Nanobody substitutions against a glutathione S-transferase N-terminal domain protein

Target sequence: MRIIWGRANSSNVMKLLWFAAETGMPYERRDAGGAYGLTQDAAYKAMNPNALVPVLQEPDGWALWESNSILRYLAGSTPGGEALYPAEARARAGIERWMDWQLAHLSAPMTTIFFTHVRIPEAERDWPATEAARQKAAALWALLDQRLEGRDFIEERFSLADIVLGIFAHRWFALPVERPELPNLRRWYDGLCRRPGYATHVCVPMT

Starting nanobody, numbered sequentially along the chain: EVQLVESGGGLVQAGGSLRLSCVASGITIGGNFLAWYRQPPGNERDWVATIGLDYTKYADSVKGRFTVSRDNAKNTLYLQMNSLEPEDTATYYCWDYNNDIWGQGTLVTVSS

This is the structural model for those sequences.
């Protein structure tokens, strides 16, 4: 049985749990990171020297870290996963650009917003910095809203692009932030919320 | 192993300055949300300052006197403490919000 190491409330772990629900991929999840600890143990660091979650561990002991790389690996090695990450070069590149965009552009402002509202005690909050992050995030979400005009999904069909961005969409809509009117983004998010895997693993209280 | 190690503490006269360092090993702290806390003798830990990406906040008691910064090339968090007062006497700890890790602390004693 392949193992997904990581606390269920980690955004990057949620990517894998949602993928598994979409594909029917069997797995065992083991808690690690945050209050659960374990990531500092020698055995864990042998799998991931960064001491972070998630880690995917195969039955033969081979391990992989970096959630977006794990998603691509799982899509190529899980029955039905090829639908989420097709082999054709242009379809694949279209999905990969959004996965890269998530890492390069969306993560930083969304992390600032999340930490301020969820992790940082009220007295420590830098509201001017959080407002600047909100403005950056709103502009990025507006680009995705334009992409979603006339579309059910970010690319032609539901894909890894929807998974990596959908993780952050829940944070965007569930946190008490001022949001511009982005009707295509809202429609896309509502559609994700109707998917059982998203509802189960992503649309949960943020902690 | 993943560690945060504080240094630079010591005995200083009121009005003096110290610079504390927190060196991270086993992880890269660039981009993380990091904080300085302090624990005065016989008291609970008090928040001092927090830093993230384009994110800086100070406790009112240290505003204008203390400056938090980081050097990503050295994987190090700093606290520059100026105009020190006897009330600043404490063990100073660094904290990483991303990894839930405390440093071991460095003692600062400010004599009158």

All structures and binding effects here are computed rather than measured, and they could be wrong.

Problem. Suppose Y97D is introduced into CDR3 of the starting nanobody. What happens to binding?

Solution. Predicted binding decreases sharply. The binder's Y97 lies against target F115 and P121 and hydrogen bonds to target E124, whereas the mutant cannot be placed reliably on the target. Aspartate probably suffers from removing the ring and bringing a negative charge close to E124.

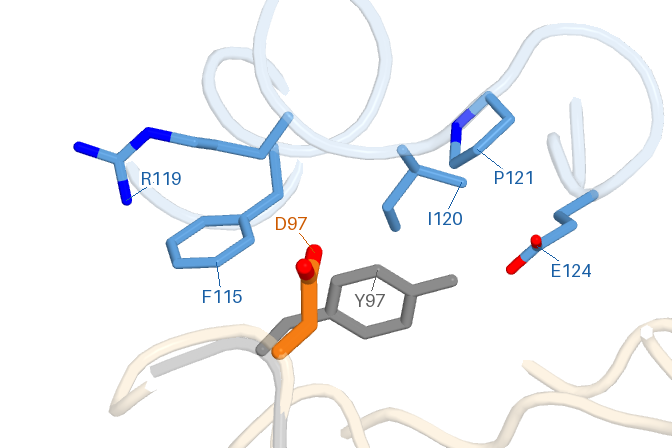
Y97D is overlaid on the earlier pose near target F115, P121 and E124, with the old side chain gray, the new one orange and target residues blue. Only one of the repeated predictions is pictured each time, with dashes for its possible hydrogen bonds; the text counts only contacts that most of the models share.

Problem. Classify the effect of T50S, in CDR2, on binding as increased, decreased or unchanged.

Solution. Greatly decreased, according to the prediction. The binder's T50 hydrogen bonds to target E124. Serine keeps a hydroxyl, yet no dependable complex emerges, so that bond alone does not explain the result. Threonine's methyl group may help hold the local shape.

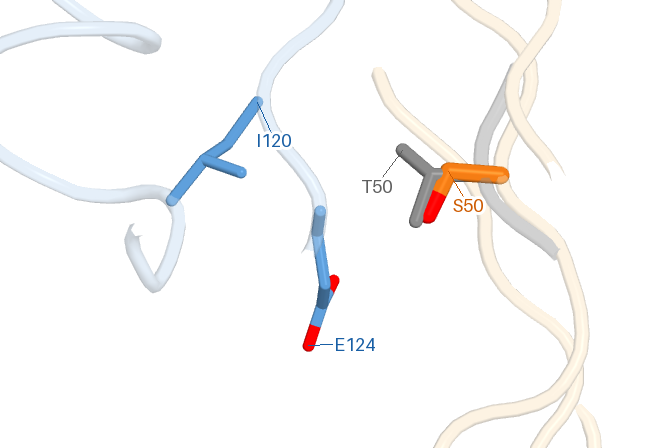
T50S is overlaid on the earlier pose near target I120 and E124.

Problem. What is the binding outcome of Y55N, in CDR2?

Solution. A predicted reduction. The binder's Y55 nestles among target T112, I120, R125, D126 and A129 and hydrogen bonds to the backbone of E124 and D126. Asparagine retains only a hydrogen bond to D126 and contact with A129. Binder T50 also loses its bond to target E124, and binder T56 its bond to D126. The smaller side chain seems unable to span the patch that the ring covers.

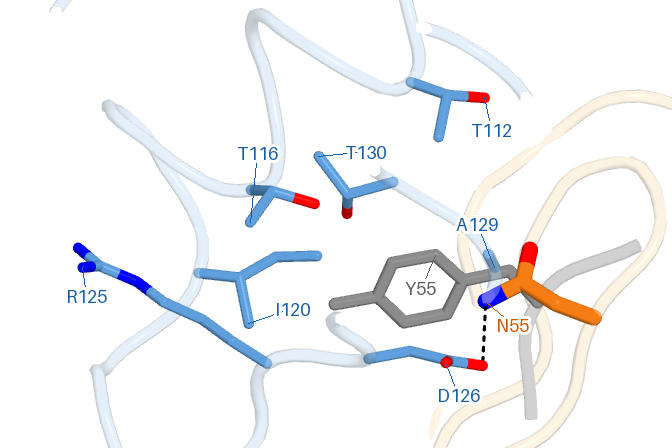
Y55N is shown with target T112, I120, R125, D126 and A129.

Problem. Does T50I make this nanobody a better binder?

Solution. No, it is predicted to be a far worse one, with no trustworthy placement on the target. Isoleucine is branched like threonine but is larger and has no hydroxyl to offer target E124. Taken with the serine result, this suggests that the position is sensitive to both shape and polarity.

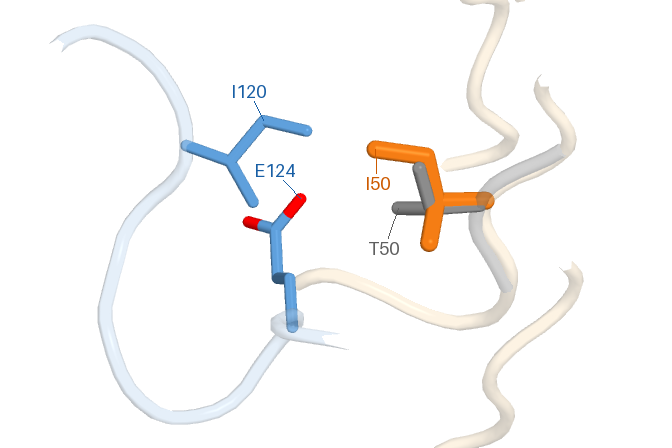
T50I is overlaid on the earlier pose beside target I120 and E124.

Problem. Following T56D, in CDR2, how does the mutant compare with the best design so far, still the starting nanobody?

Solution. It is expected to bind much worse, and its position on the target becomes uncertain. The binder's T56 hydrogen bonds to target D126 through its backbone, which aspartate could also do in principle. Repulsion between neighboring carboxylates is a plausible cause.

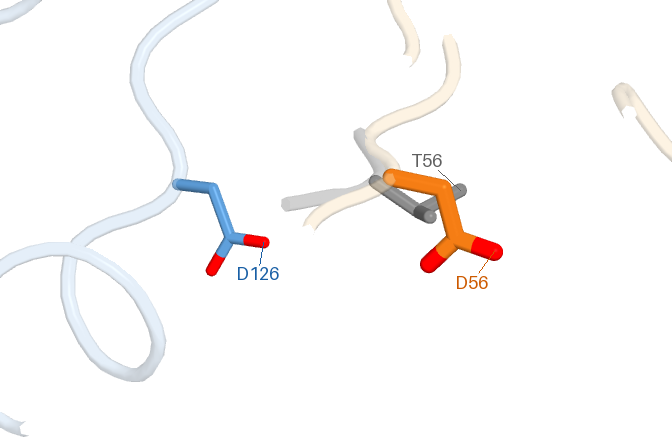
T56D is overlaid on the earlier pose next to target D126.

Problem. Suppose T50D+Y55N is introduced. What happens to binding?

Solution. Predicted binding decreases steeply, and no convincing complex is found. Binder position 50 trades a hydrogen bond partner of target E124 for a like charge, while position 55 loses its ring. Y55N alone does less harm, which suggests that T50D adds to the damage.

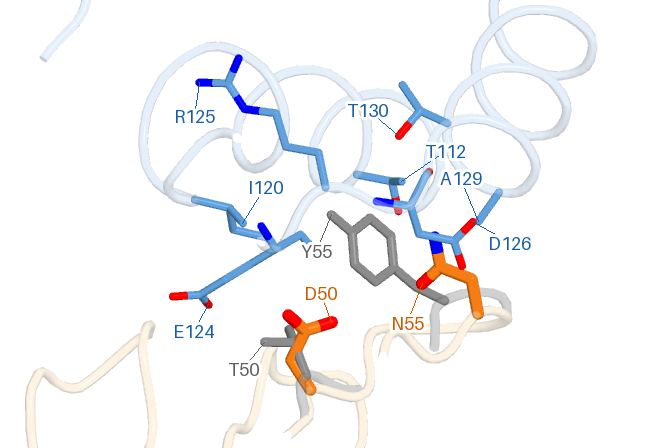
T50D+Y55N is overlaid on the earlier pose near target I120, E124, R125 and D126.

Problem. Classify the effect on binding of D54H+Y97D, in CDR2 and CDR3.

Solution. Greatly decreased in the prediction, with no reliable binding arrangement. The binder's D54 only grazes target D126, A129 and K136, while Y97D again exchanges a ring for an acid near target E124. Since Y97D is already very damaging alone, this mutant says little about histidine at 54. The starting nanobody remains the best design so far.

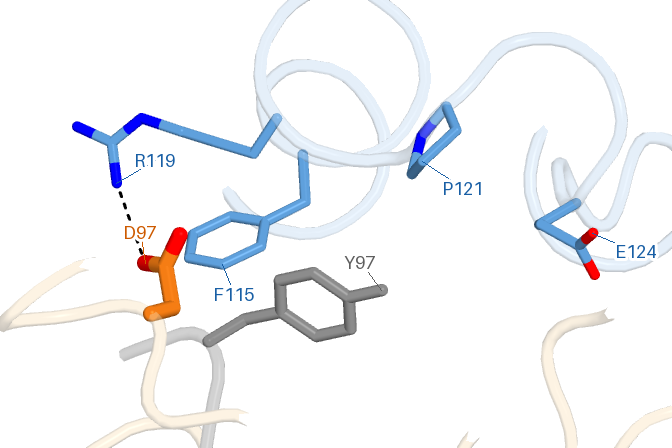
The Y97D substitution is shown with target F115, R119, P121 and E124.

Problem. What is the binding outcome of D54G+T56H, both in CDR2?

Solution. A predicted improvement, and this mutant becomes the best design so far. Binder G54 only skims target D126 and A129, and H56 keeps the backbone hydrogen bond to D126. Binder Y55 gains a hydrogen bond to target T116 but loses its bond to the E124 backbone, and binder T50 also stops bonding to E124.

Removing an acid near target D126 may ease repulsion, and glycine may let the loop settle differently. Neither substitution is tested alone, so the credit belongs to the pair.

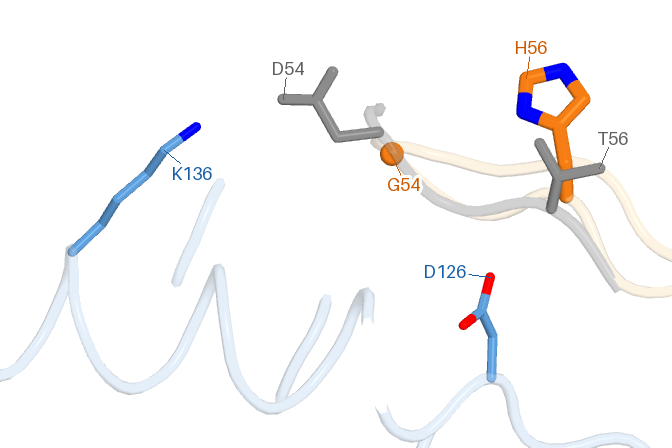
D54G+T56H is shown with target D126 and K136.

Problem. Does adding L53P+Y55W, in CDR2, make the D54G+T56H design a better binder?

Solution. No, the prediction is for a far worse one, without a credible bound structure. The binder's L53 rests against target A108 and T111, and its backbone hydrogen bonds to T112. Proline restricts the backbone and lacks an amide hydrogen, while tryptophan at 55 adds bulk and removes the hydroxyl that can reach target T116. Either change could be responsible.

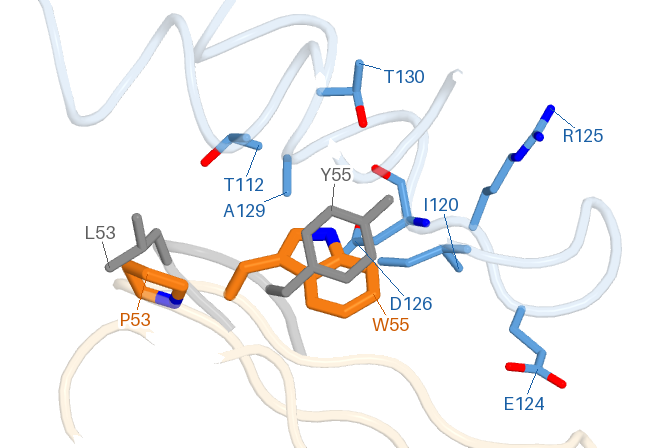
L53P+Y55W is overlaid on the earlier pose near target T112, I120, R125 and D126.

Problem. Following Y97R, in CDR3, how does the mutant compare with the best design so far?

Solution. It is predicted to bind better, so Y97R is carried forward with D54G+T56H. In the preceding design, binder Y97 touches target F115 and I120 and hydrogen bonds to E124. Arginine preserves the contact with F115 and I120, forms a salt bridge with E124 and adds a hydrogen bond to the target's R119 backbone.

Its long carbon chain apparently stands in for the ring while its positive tip complements the acid. The same reading fits the poor showing of short, negative aspartate here.

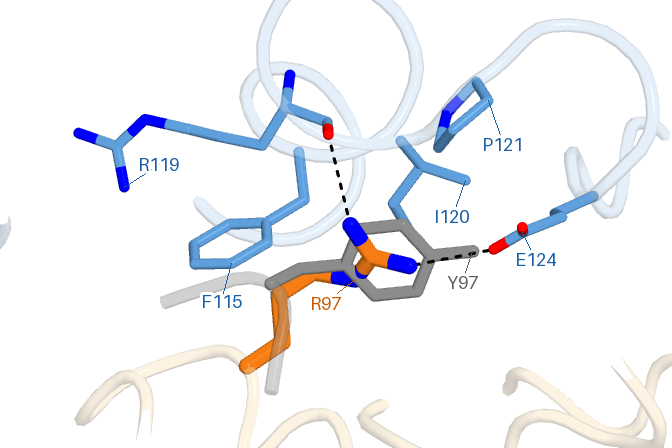
Y97R is shown with target F115, R119, I120 and E124.

Problem. Suppose Y55K is introduced into the D54G+T56H+Y97R design. What happens to binding?

Solution. Predicted binding decreases heavily, and the mutant finds no well-defined seat on the target. Lysine might seem suited to nearby target D126, but it gives up the broad contact of Y55 with target T112, I120, R125, D126 and A129. As with asparagine, losing the flat ring and its hydroxyl is the likely problem.

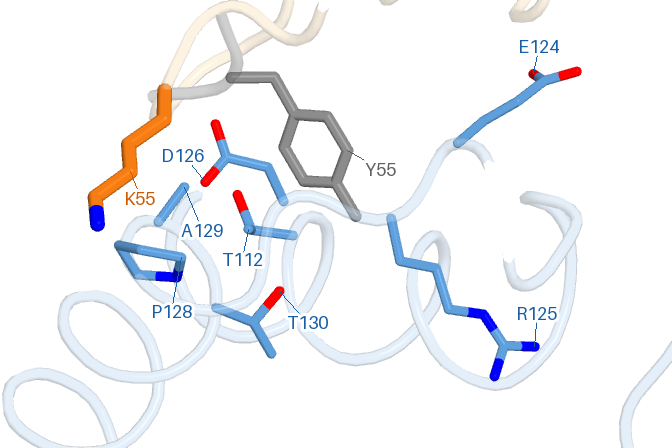
Y55K is overlaid on the earlier pose near target T112, R125, D126 and A129.

Problem. Classify the effect of L53T, in CDR2, on binding.

Solution. Decreased, by prediction. The binder's L53 leans on target T111 and makes a backbone hydrogen bond to T112, whereas threonine keeps no lasting contact. Binder W47 picks up contact with target A123, and binder K57 with E124, without making up the loss. Leucine's longer nonpolar side chain probably holds this part of the loop against the target helix.

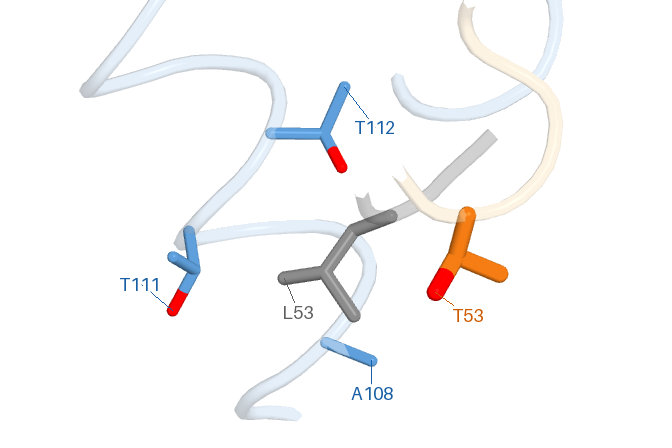
L53T is shown with target A108, T111 and T112.

Problem. What is the binding outcome of N98W, in CDR3?

Solution. A reduction in predicted binding. The binder's N98 sits against target F115, but tryptophan meets T111 instead, and neighboring binder R97 loses its hydrogen bond to the target's R119 backbone. The bulky ring may nudge CDR3 out of position.

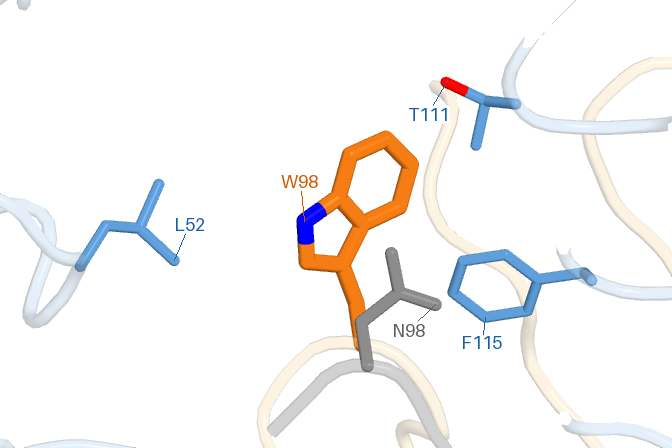
N98W is shown with target L52, T111 and F115.

Problem. Does T50I+N99S, in CDR2 and CDR3, make the best design so far a better binder?

Solution. No, it is predicted to be a much worse one, and its placement is unresolved. Binder T50 now only brushes target E124, and N99 is marginally in touch with target Q40, A51 and L52, so lost contacts do not explain the drop. T50I is very damaging alone in the starting nanobody and could suffice here, leaving the effect of N99S unknown.

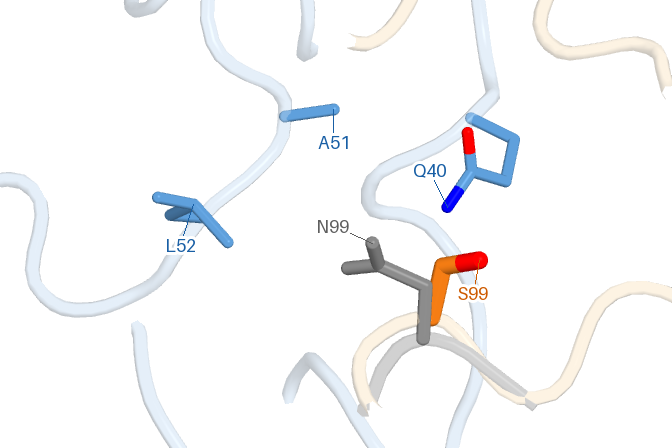
The N99S substitution is overlaid on the earlier pose near target Q40, A51 and L52.

Problem. Following Y55S+N99T, in CDR2 and CDR3, how does the mutant compare with the best design so far?

Solution. It is expected to bind far worse, with no secure fit to the target. Serine has a hydroxyl but lacks the reach of binder Y55, which spans target T112, T116, I120, R125, D126 and A129. Binder N99 has little contact to lose. Other results at 55 make Y55S the likelier cause, though this mutant cannot separate the substitutions.

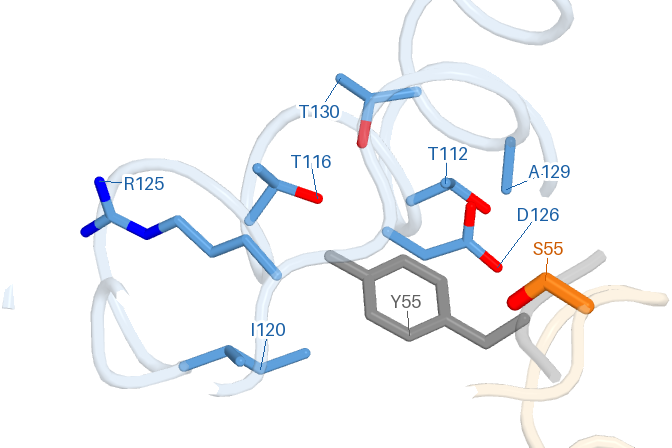
The Y55S substitution is overlaid on the earlier pose near target T112, T116, I120 and D126.

The best design overall carries D54G+T56H+Y97R. It has a confidently modelled interface and is predicted to bind far better than the starting nanobody.

Final sequence: EVQLVESGGGLVQAGGSLRLSCVASGITIGGNFLAWYRQPPGNERDWVATIGLGYHKYADSVKGRFTVSRDNAKNTLYLQMNSLEPEDTATYYCWDRNNDIWGQGTLVTVSS

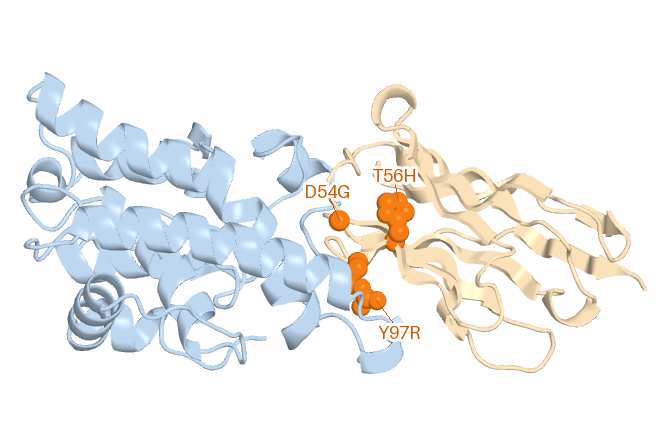
The final complex shows the target in pale blue and the binder in pale orange, with side chains that differ from the start as orange spheres.

The predictions favor a binder that covers target F115 and I120 and supplies polar partners for E124 and D126. At binder position 97 they favor a long, positive arginine that reaches E124, and at 55 a tyrosine, whose ring provides broad contact and whose hydroxyl can hydrogen bond. They also favor nonpolar leucine at 53, threonine at 50, the compact asparagine at 98, and glycine at 54 together with histidine at 56. Binder F33, Y37, W47 and K57 contact the same target region in the final model, but no mutant tests them.

The predictions argue against acids near target E124 and D126, as at binder positions 50, 56 and 97. They also discourage giving up the tyrosine at 55, shortening the leucine at 53, placing tryptophan at 98, and even a conservative change at 50.